Client: What is the target, and where is its site?

Consultant: It is a bacterial cytotoxic translational repressor from a toxin-antitoxin stability system in Pseudomonadota. The site spans a strand near its N-terminus and the helices that follow.

Client: The target sequence is: MTWTVILTGRAYKQLKKLPTTIQDLADAAIHDLEAAGPKPMGWDVRKTGDDEYRLRLTYRYRMRYRVVGGQLQIEVFYLGHRKDAYR

My starting nanobody is: QVQLVESGGGSVQAGGSLRLSCAASGNTDDIQMMGWFRQAPGKEREGVAALTVLFGTTYYADSVKGRFTVSLDNAKNTVYLQMNSLKPEDTALYYCAASLLLVTGAELEPEEYDYWGQGTQVTVSA

This is the structural model for those sequences.
Amino acid sequence: MTWTVILTGRAYKQLKKLPTTIQDLADAAIHDLEAAGPKPMGWDVRKTGDDEYRLRLTYRYRMRYRVVGGQLQIEVFYLGHRKDAYR
Amino acid sequence: QVQLVESGGGSVQAGGSLRLSCAASGNTDDIQMMGWFRQAPGKEREGVAALTVLFGTTYYADSVKGRFTVSLDNAKNTVYLQMNSLKPEDTALYYCAASLLLVTGAELEPEEYDYWGQGTQVTVSA
Repeated sequence: MTWTVILTGRAYKQLKKLPTTIQDLADAAIHDLEAAGPKPMGWDVRKTGDDEYRLRLTYRYRMRYRVVGGQLQIEVFYLGHRKDAYR
Repeated sequence: QVQLVESGGGSVQAGGSLRLSCAASGNTDDIQMMGWFRQAPGKEREGVAALTVLFGTTYYADSVKGRFTVSLDNAKNTVYLQMNSLKPEDTALYYCAASLLLVTGAELEPEEYDYWGQGTQVTVSA
């Protein structure tokens, strides 16, 4: 069973502002979330709260997401620098 | 509020080609997906081809793979559908659509699209 991954409008705007190499990593991470759910192998993922997760794209860049609708749906709500990820 | 304007429809004999264009205007910066859909008389609207705006990843219905190509001119916010090796069963009203939300696995699902053009007719005769 594959997971549905949704990017919020805000996360999409953040994604468009990232360097292209980071955009490519985000794309790869989204595909792996679709295939494996919120904790895909090969990524540094930490649970950060109520069905919320943080995935490390690089040392400096993070993707934050949450499981919505119970299961099988992931909403990416943050893409950006680690220092701004929890604002 | 996005406006979509299709062009390029017409009549062609089987085996021929057509190129459809769809120009997007308005608040286009928030568009995550663009796609082409079609509806033949007596049938439900179906997805034909779509792409992600940022990554250019393309999606095709099985019935058009190898014959149709979707592409995007980012500078003009214009999506194209190149239709080759046309068959009579490709006859339909073709719609351009745009979505403000990327939903993986639903790229060809009409209910996931927020904005629609008025459609352009494609007729393929034997």

How do they meet?

Consultant: Every structure and binding outcome here is a prediction, with no experimental measurement behind it. Numbering runs sequentially along each chain, without an antibody scheme. The binder's CDR3 pairs with the strand at target Val5 and Leu7. CDR1 reaches target Tyr12, Lys13 and Lys16, while CDR2 lies against the helices around Leu15.

Client: Does S99A strengthen the binder's hold on the target?

Consultant: Yes, predicted binding strengthens, and this mutant becomes the working design. Neither serine nor alanine at this CDR3 position keeps contact with the target, and binder Leu102 loses its backbone hydrogen bond to target Leu7. The contacts don't explain the gain.

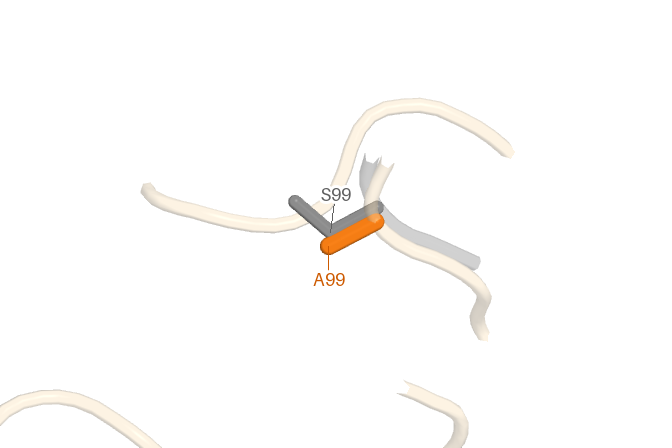
Close-up of S99A, with no target residue near enough to draw; these views show old side chains in gray, new ones in orange and target residues in blue. Throughout, dashed lines are the polar contacts of just the one model drawn; the discussion ignores those that don't recur across predictions.

Client: After V103I, does binding go down?

Consultant: Yes, it is predicted to go down, so valine stays. In CDR3, Val103 rests against target Ile6, whereas the isoleucine mutant cannot be placed reliably. Room beside the strand may be limited, though that is only an inference.

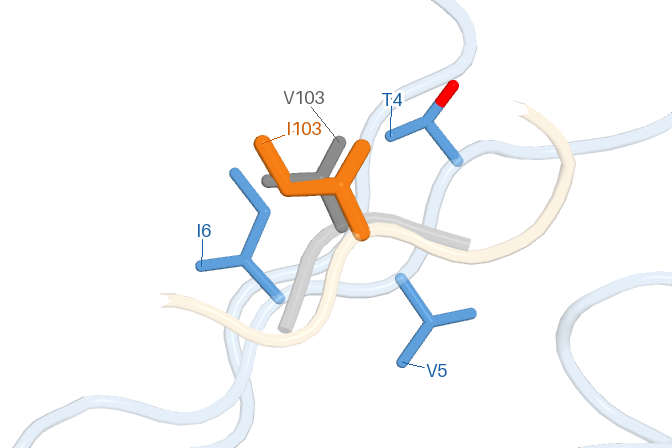
V103I with target Thr4, Val5 and Ile6.

Client: Tell me what G105T and E112V together do to affinity.

Consultant: They raise predicted affinity, and both enter the working design. In CDR3, Gly105 only grazes target Glu34; threonine settles against it and hydrogen-bonds to target Thr4. Position 112 has no lasting contact either way. Binder Leu102 regains its bond to target Leu7, while binder Thr104 loses one to the backbone of target Trp3. Threonine's small polar side chain seems well suited, but neither substitution is tested alone.

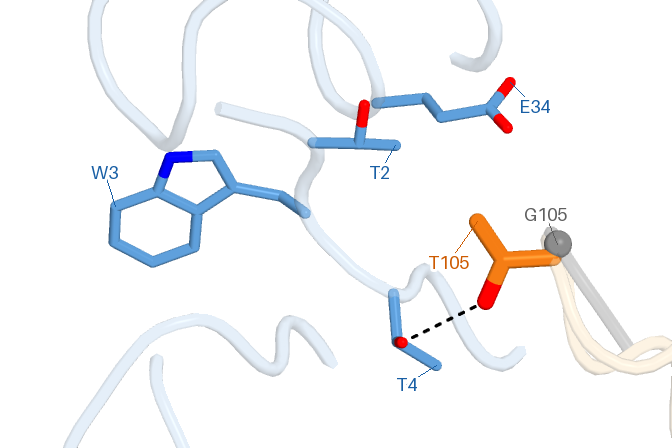
G105T with target Thr2, Trp3, Thr4 and Glu34.

Client: Is binding lost with D30S and V103Y?

Consultant: Yes, predicted binding declines sharply, and neither is kept. Serine in CDR1 gives up Asp30's salt bridge to target Lys13. Tyr103 keeps the contact with target Ile6 and adds Thr4. Binder Asp29 gains a salt bridge to target Lys16, and binder Thr105 reaches target Thr2. The lost charge, the bulky ring or both could be responsible.

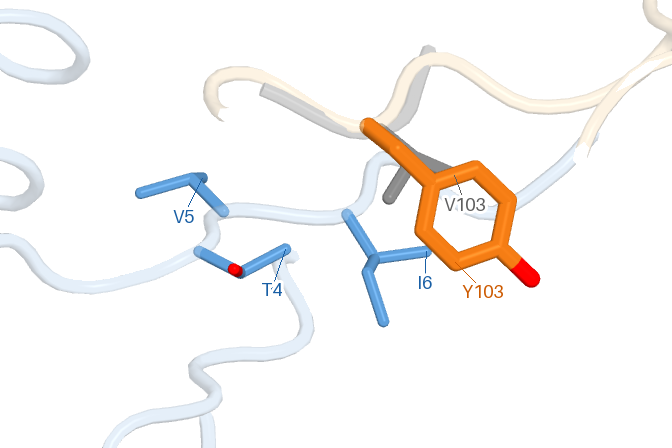
V103Y with target Thr4, Val5 and Ile6.

Client: Does I31V strengthen the hold?

Consultant: No, predicted binding stays roughly where it is, and isoleucine remains. This CDR1 residue hydrogen-bonds to target Tyr12 through its backbone, which valine does too. That probably makes the shorter side chain unimportant.

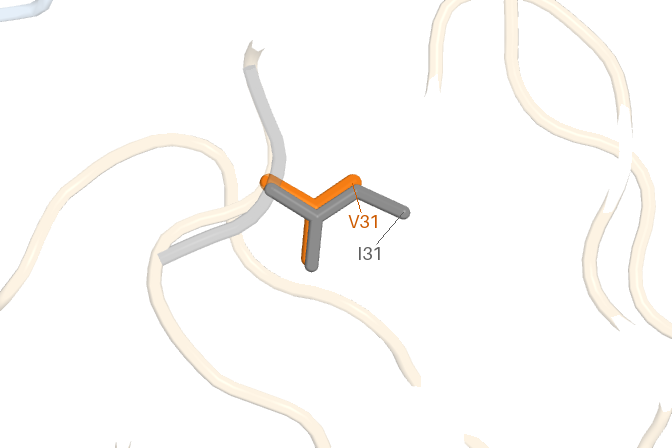
I31V, with no target residue close enough to show.

Client: With D30S and F55N, does binding go down?

Consultant: No, it stays about level in the prediction, and the working design is unchanged. The salt bridge to target Lys13 disappears, as do the contacts of CDR2's Phe55 with target Leu15, Gln23 and Asp27. Neither replacement makes a lasting contact. However, the binder adopts a different pose, so this does not show that the original pose can spare those residues.

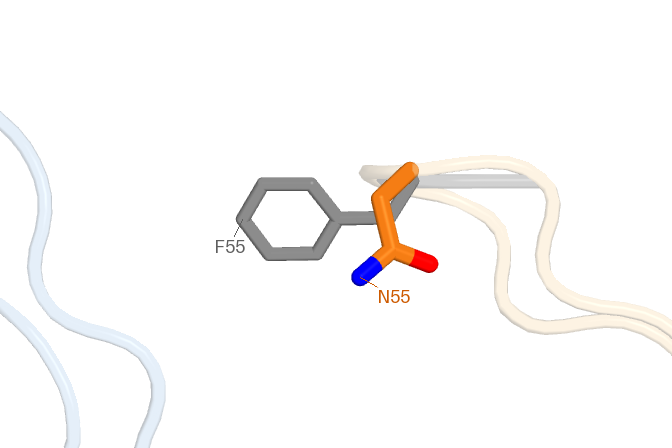
F55N, with the earlier binder overlaid on the new pose and no target residue within drawing range.

Client: What does T104Y do to affinity?

Consultant: It lowers predicted affinity greatly, so threonine stays. Thr104 in CDR3 pairs backbone to backbone with target Val5, also bonds to that backbone through its hydroxyl, and nestles against Val5 and Glu34. The tyrosine mutant has no trustworthy pose. A large ring probably cannot fit where the short side chain does.

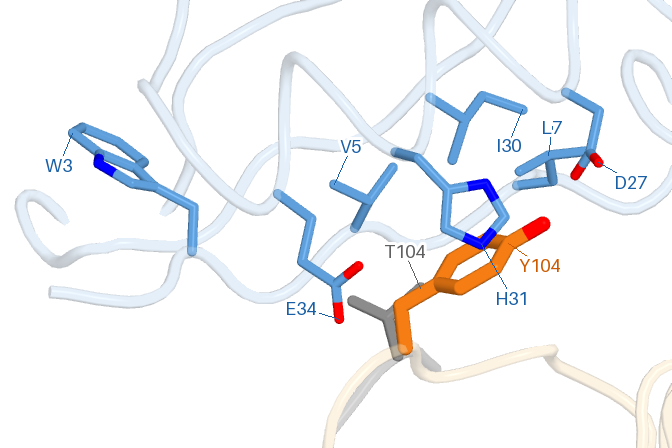
T104Y with target Trp3, Val5, Leu7, Asp27, Ile30, His31 and Glu34.

Client: Is binding lost with A106K?

Consultant: No, a gain is predicted, and lysine joins the working design. Ala106 in CDR3 makes no lasting contact, and lysine just brushes target Thr4. Its length or charge may help, but so faint a contact explains little.

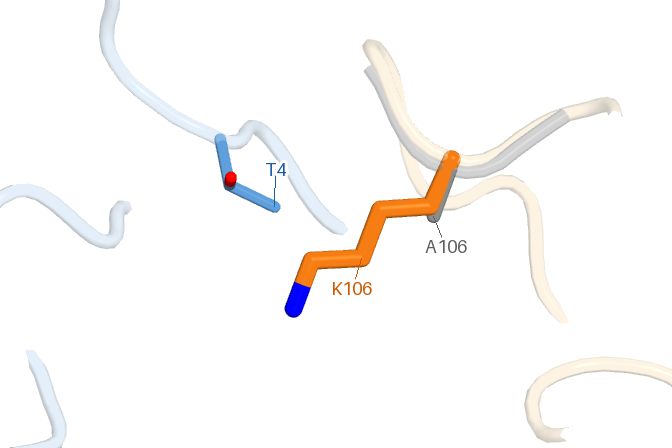
A106K beside target Thr4.

Client: Does F55E strengthen the hold?

Consultant: No, predicted binding gets much weaker, and phenylalanine stays. Its ring covers target Leu15, Gln23 and Asp27, while the glutamate mutant finds no dependable placement. Losing hydrophobic cover and bringing a negative charge near Asp27 are both plausible costs.

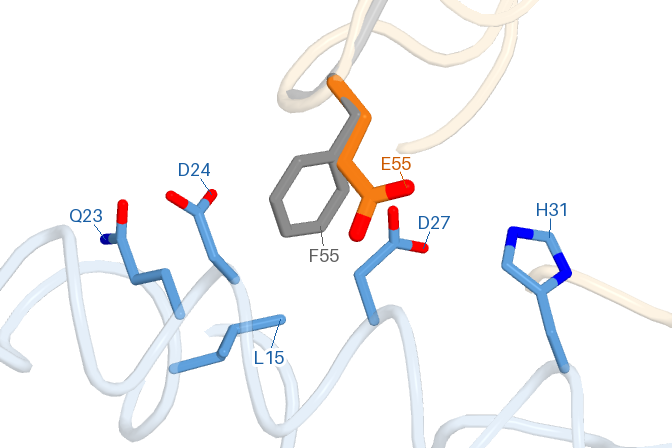
The F55E mutant overlaid on the earlier pose, with target Leu15, Gln23, Asp24, Asp27 and His31.

Client: After L101W, does binding go down?

Consultant: Yes, steeply in the prediction, so leucine is retained. Leu101 in CDR3 lies against target Thr8. Tryptophan touches Ile6 as well, but binder Gln32 loses its packing against target Leu7. The larger ring may disturb the neighboring fit.

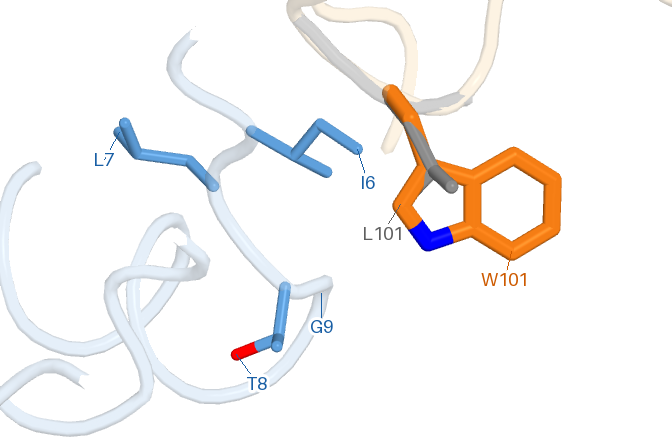
L101W with target Ile6, Leu7, Thr8 and Gly9.

Client: Tell me what T57S does to affinity.

Consultant: It raises computed affinity, and serine is carried forward. Thr57 in CDR2 has no persistent contact, whereas serine skims target Asp27. Binder Phe55 also trades target Gln23 for Ile30. Removing threonine's branch may let the loop settle differently.

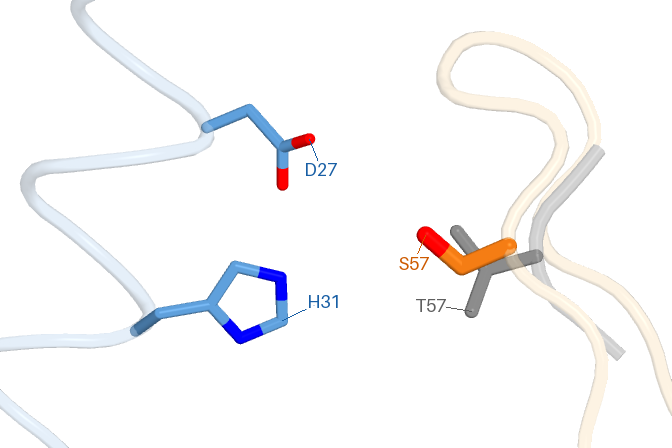
T57S with target Asp27 and His31.

Client: Is binding lost with K106A?

Consultant: Yes, predicted binding declines, so lysine stays. Returning to alanine removes the light touch on target Thr4. This agrees with the earlier preference for lysine, although the reason remains unclear.

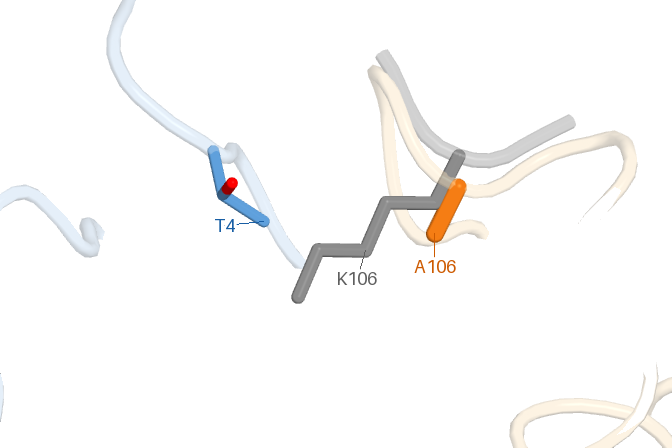
K106A beside target Thr4.

Client: Do Q32M and L54I together strengthen the hold?

Consultant: No, predicted binding gets far weaker, and both are dropped. Gln32 in CDR1 hydrogen-bonds to target Leu7's backbone and leans on Leu7 and Tyr12. Methionine lacks the amide and keeps only Tyr12. In CDR2, isoleucine preserves Leu54's contacts with target Tyr12, Leu15 and Lys16 but loses Gln23. Either the missing bond or the altered branching could matter.

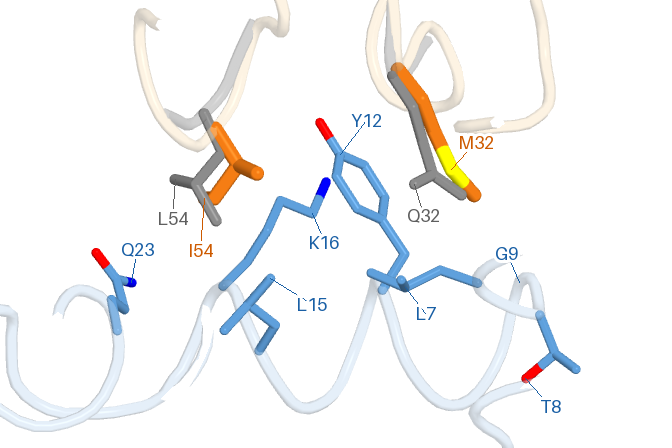
Q32M and L54I with target Leu7, Thr8, Gly9, Tyr12, Leu15, Lys16 and Gln23.

Client: After L102M, does binding go down?

Consultant: Yes, the prediction is weaker, and leucine remains. Methionine keeps this CDR3 position's backbone bond and packing with target Leu7, and also reaches target Ile30. Meanwhile binder Phe55 shifts from Ile30 to Gln23, and binder Gln32 stops packing against Leu7. The longer, more flexible chain may unsettle its neighbors.

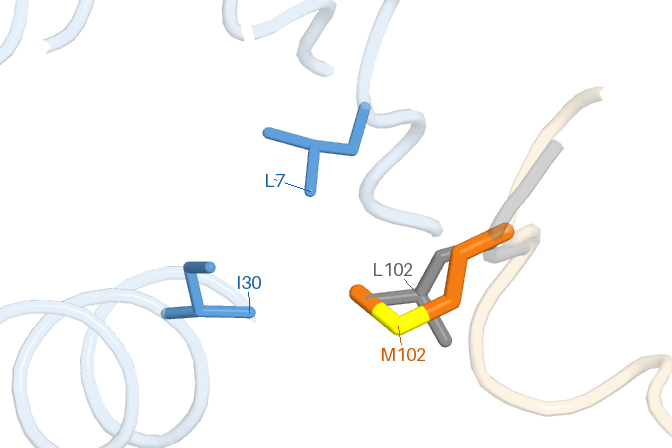
L102M with target Leu7 and Ile30.

Client: What does F55R do to affinity?

Consultant: It lowers predicted affinity substantially, so phenylalanine stays. Arginine forms salt bridges with target Asp24 and Asp27 and a hydrogen bond to Gln23, but gives up the ring's contacts with Leu15 and Ile30. Binder Gln32 also loses its packing with target Leu7. In this pose, hydrophobic cover seems worth more than complementary charge.

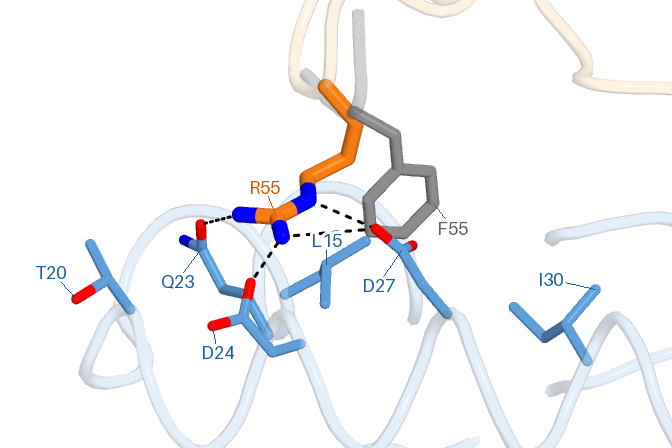
F55R with target Leu15, Thr20, Gln23, Asp24, Asp27 and Ile30.

Client: Is binding lost with S57H?

Consultant: No, predicted binding improves, and histidine enters the working design. Where serine only skims target Asp27, histidine rests against it and hydrogen-bonds to both Asp27 and target His31. A ring that can donate and accept hydrogen bonds, with greater reach, appears to suit this polar patch.

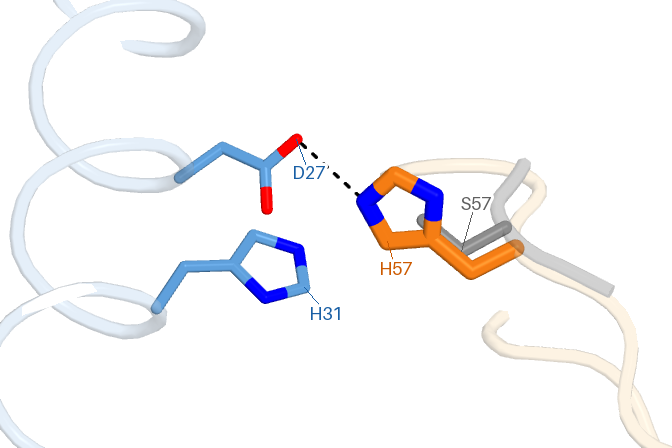
S57H with target Asp27 and His31.

Client: Which design comes out best overall?

Consultant: The one carrying T57H, S99A, G105T, A106K and E112V relative to the start. It is predicted to bind far better, and its interface is modelled with confidence.

Its sequence is: QVQLVESGGGSVQAGGSLRLSCAASGNTDDIQMMGWFRQAPGKEREGVAALTVLFGHTYYADSVKGRFTVSLDNAKNTVYLQMNSLKPEDTALYYCAAALLLVTTKELEPEVYDYWGQGTQVTVSA

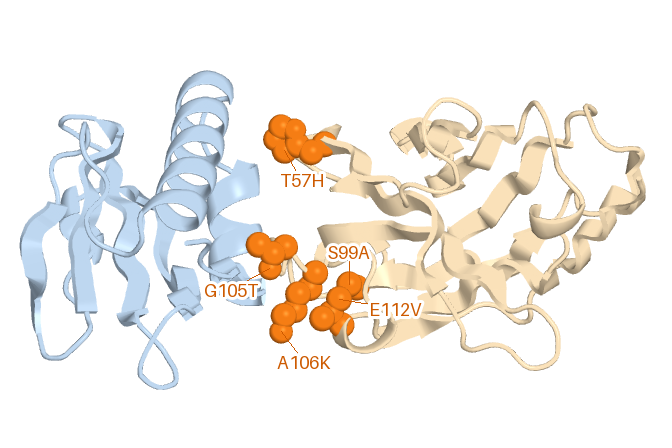
The whole final complex, with the target in pale blue, the binder in pale orange and the side chains that differ from the start as orange spheres.

Client: So what does this target want from a binder?

Consultant: The predictions favor a CDR3 paired closely with the target strand, with binder Leu102 and Thr104 bonding to target Leu7 and Val5. They favor modest aliphatic side chains at binder positions 101 to 103 and small polar threonines at 104 and 105. Lys106 and Ala99 help for less evident reasons.

Along the helices, they favor hydrophobic Leu54 and Phe55 over target Leu15, with binder His57 bonding to target Asp27 and His31. In CDR1, they support keeping Asp30 opposite target Lys13 and Gln32's amide beside target Leu7, though both are changed only in pairs. Binder position 31 works through its backbone and tolerates valine.

They argue against large rings at binder positions 101 and 104, larger side chains at 103, methionine at 102 and either charge at 55. Extra contacts alone do not bring stronger predicted binding, especially when they displace existing packing.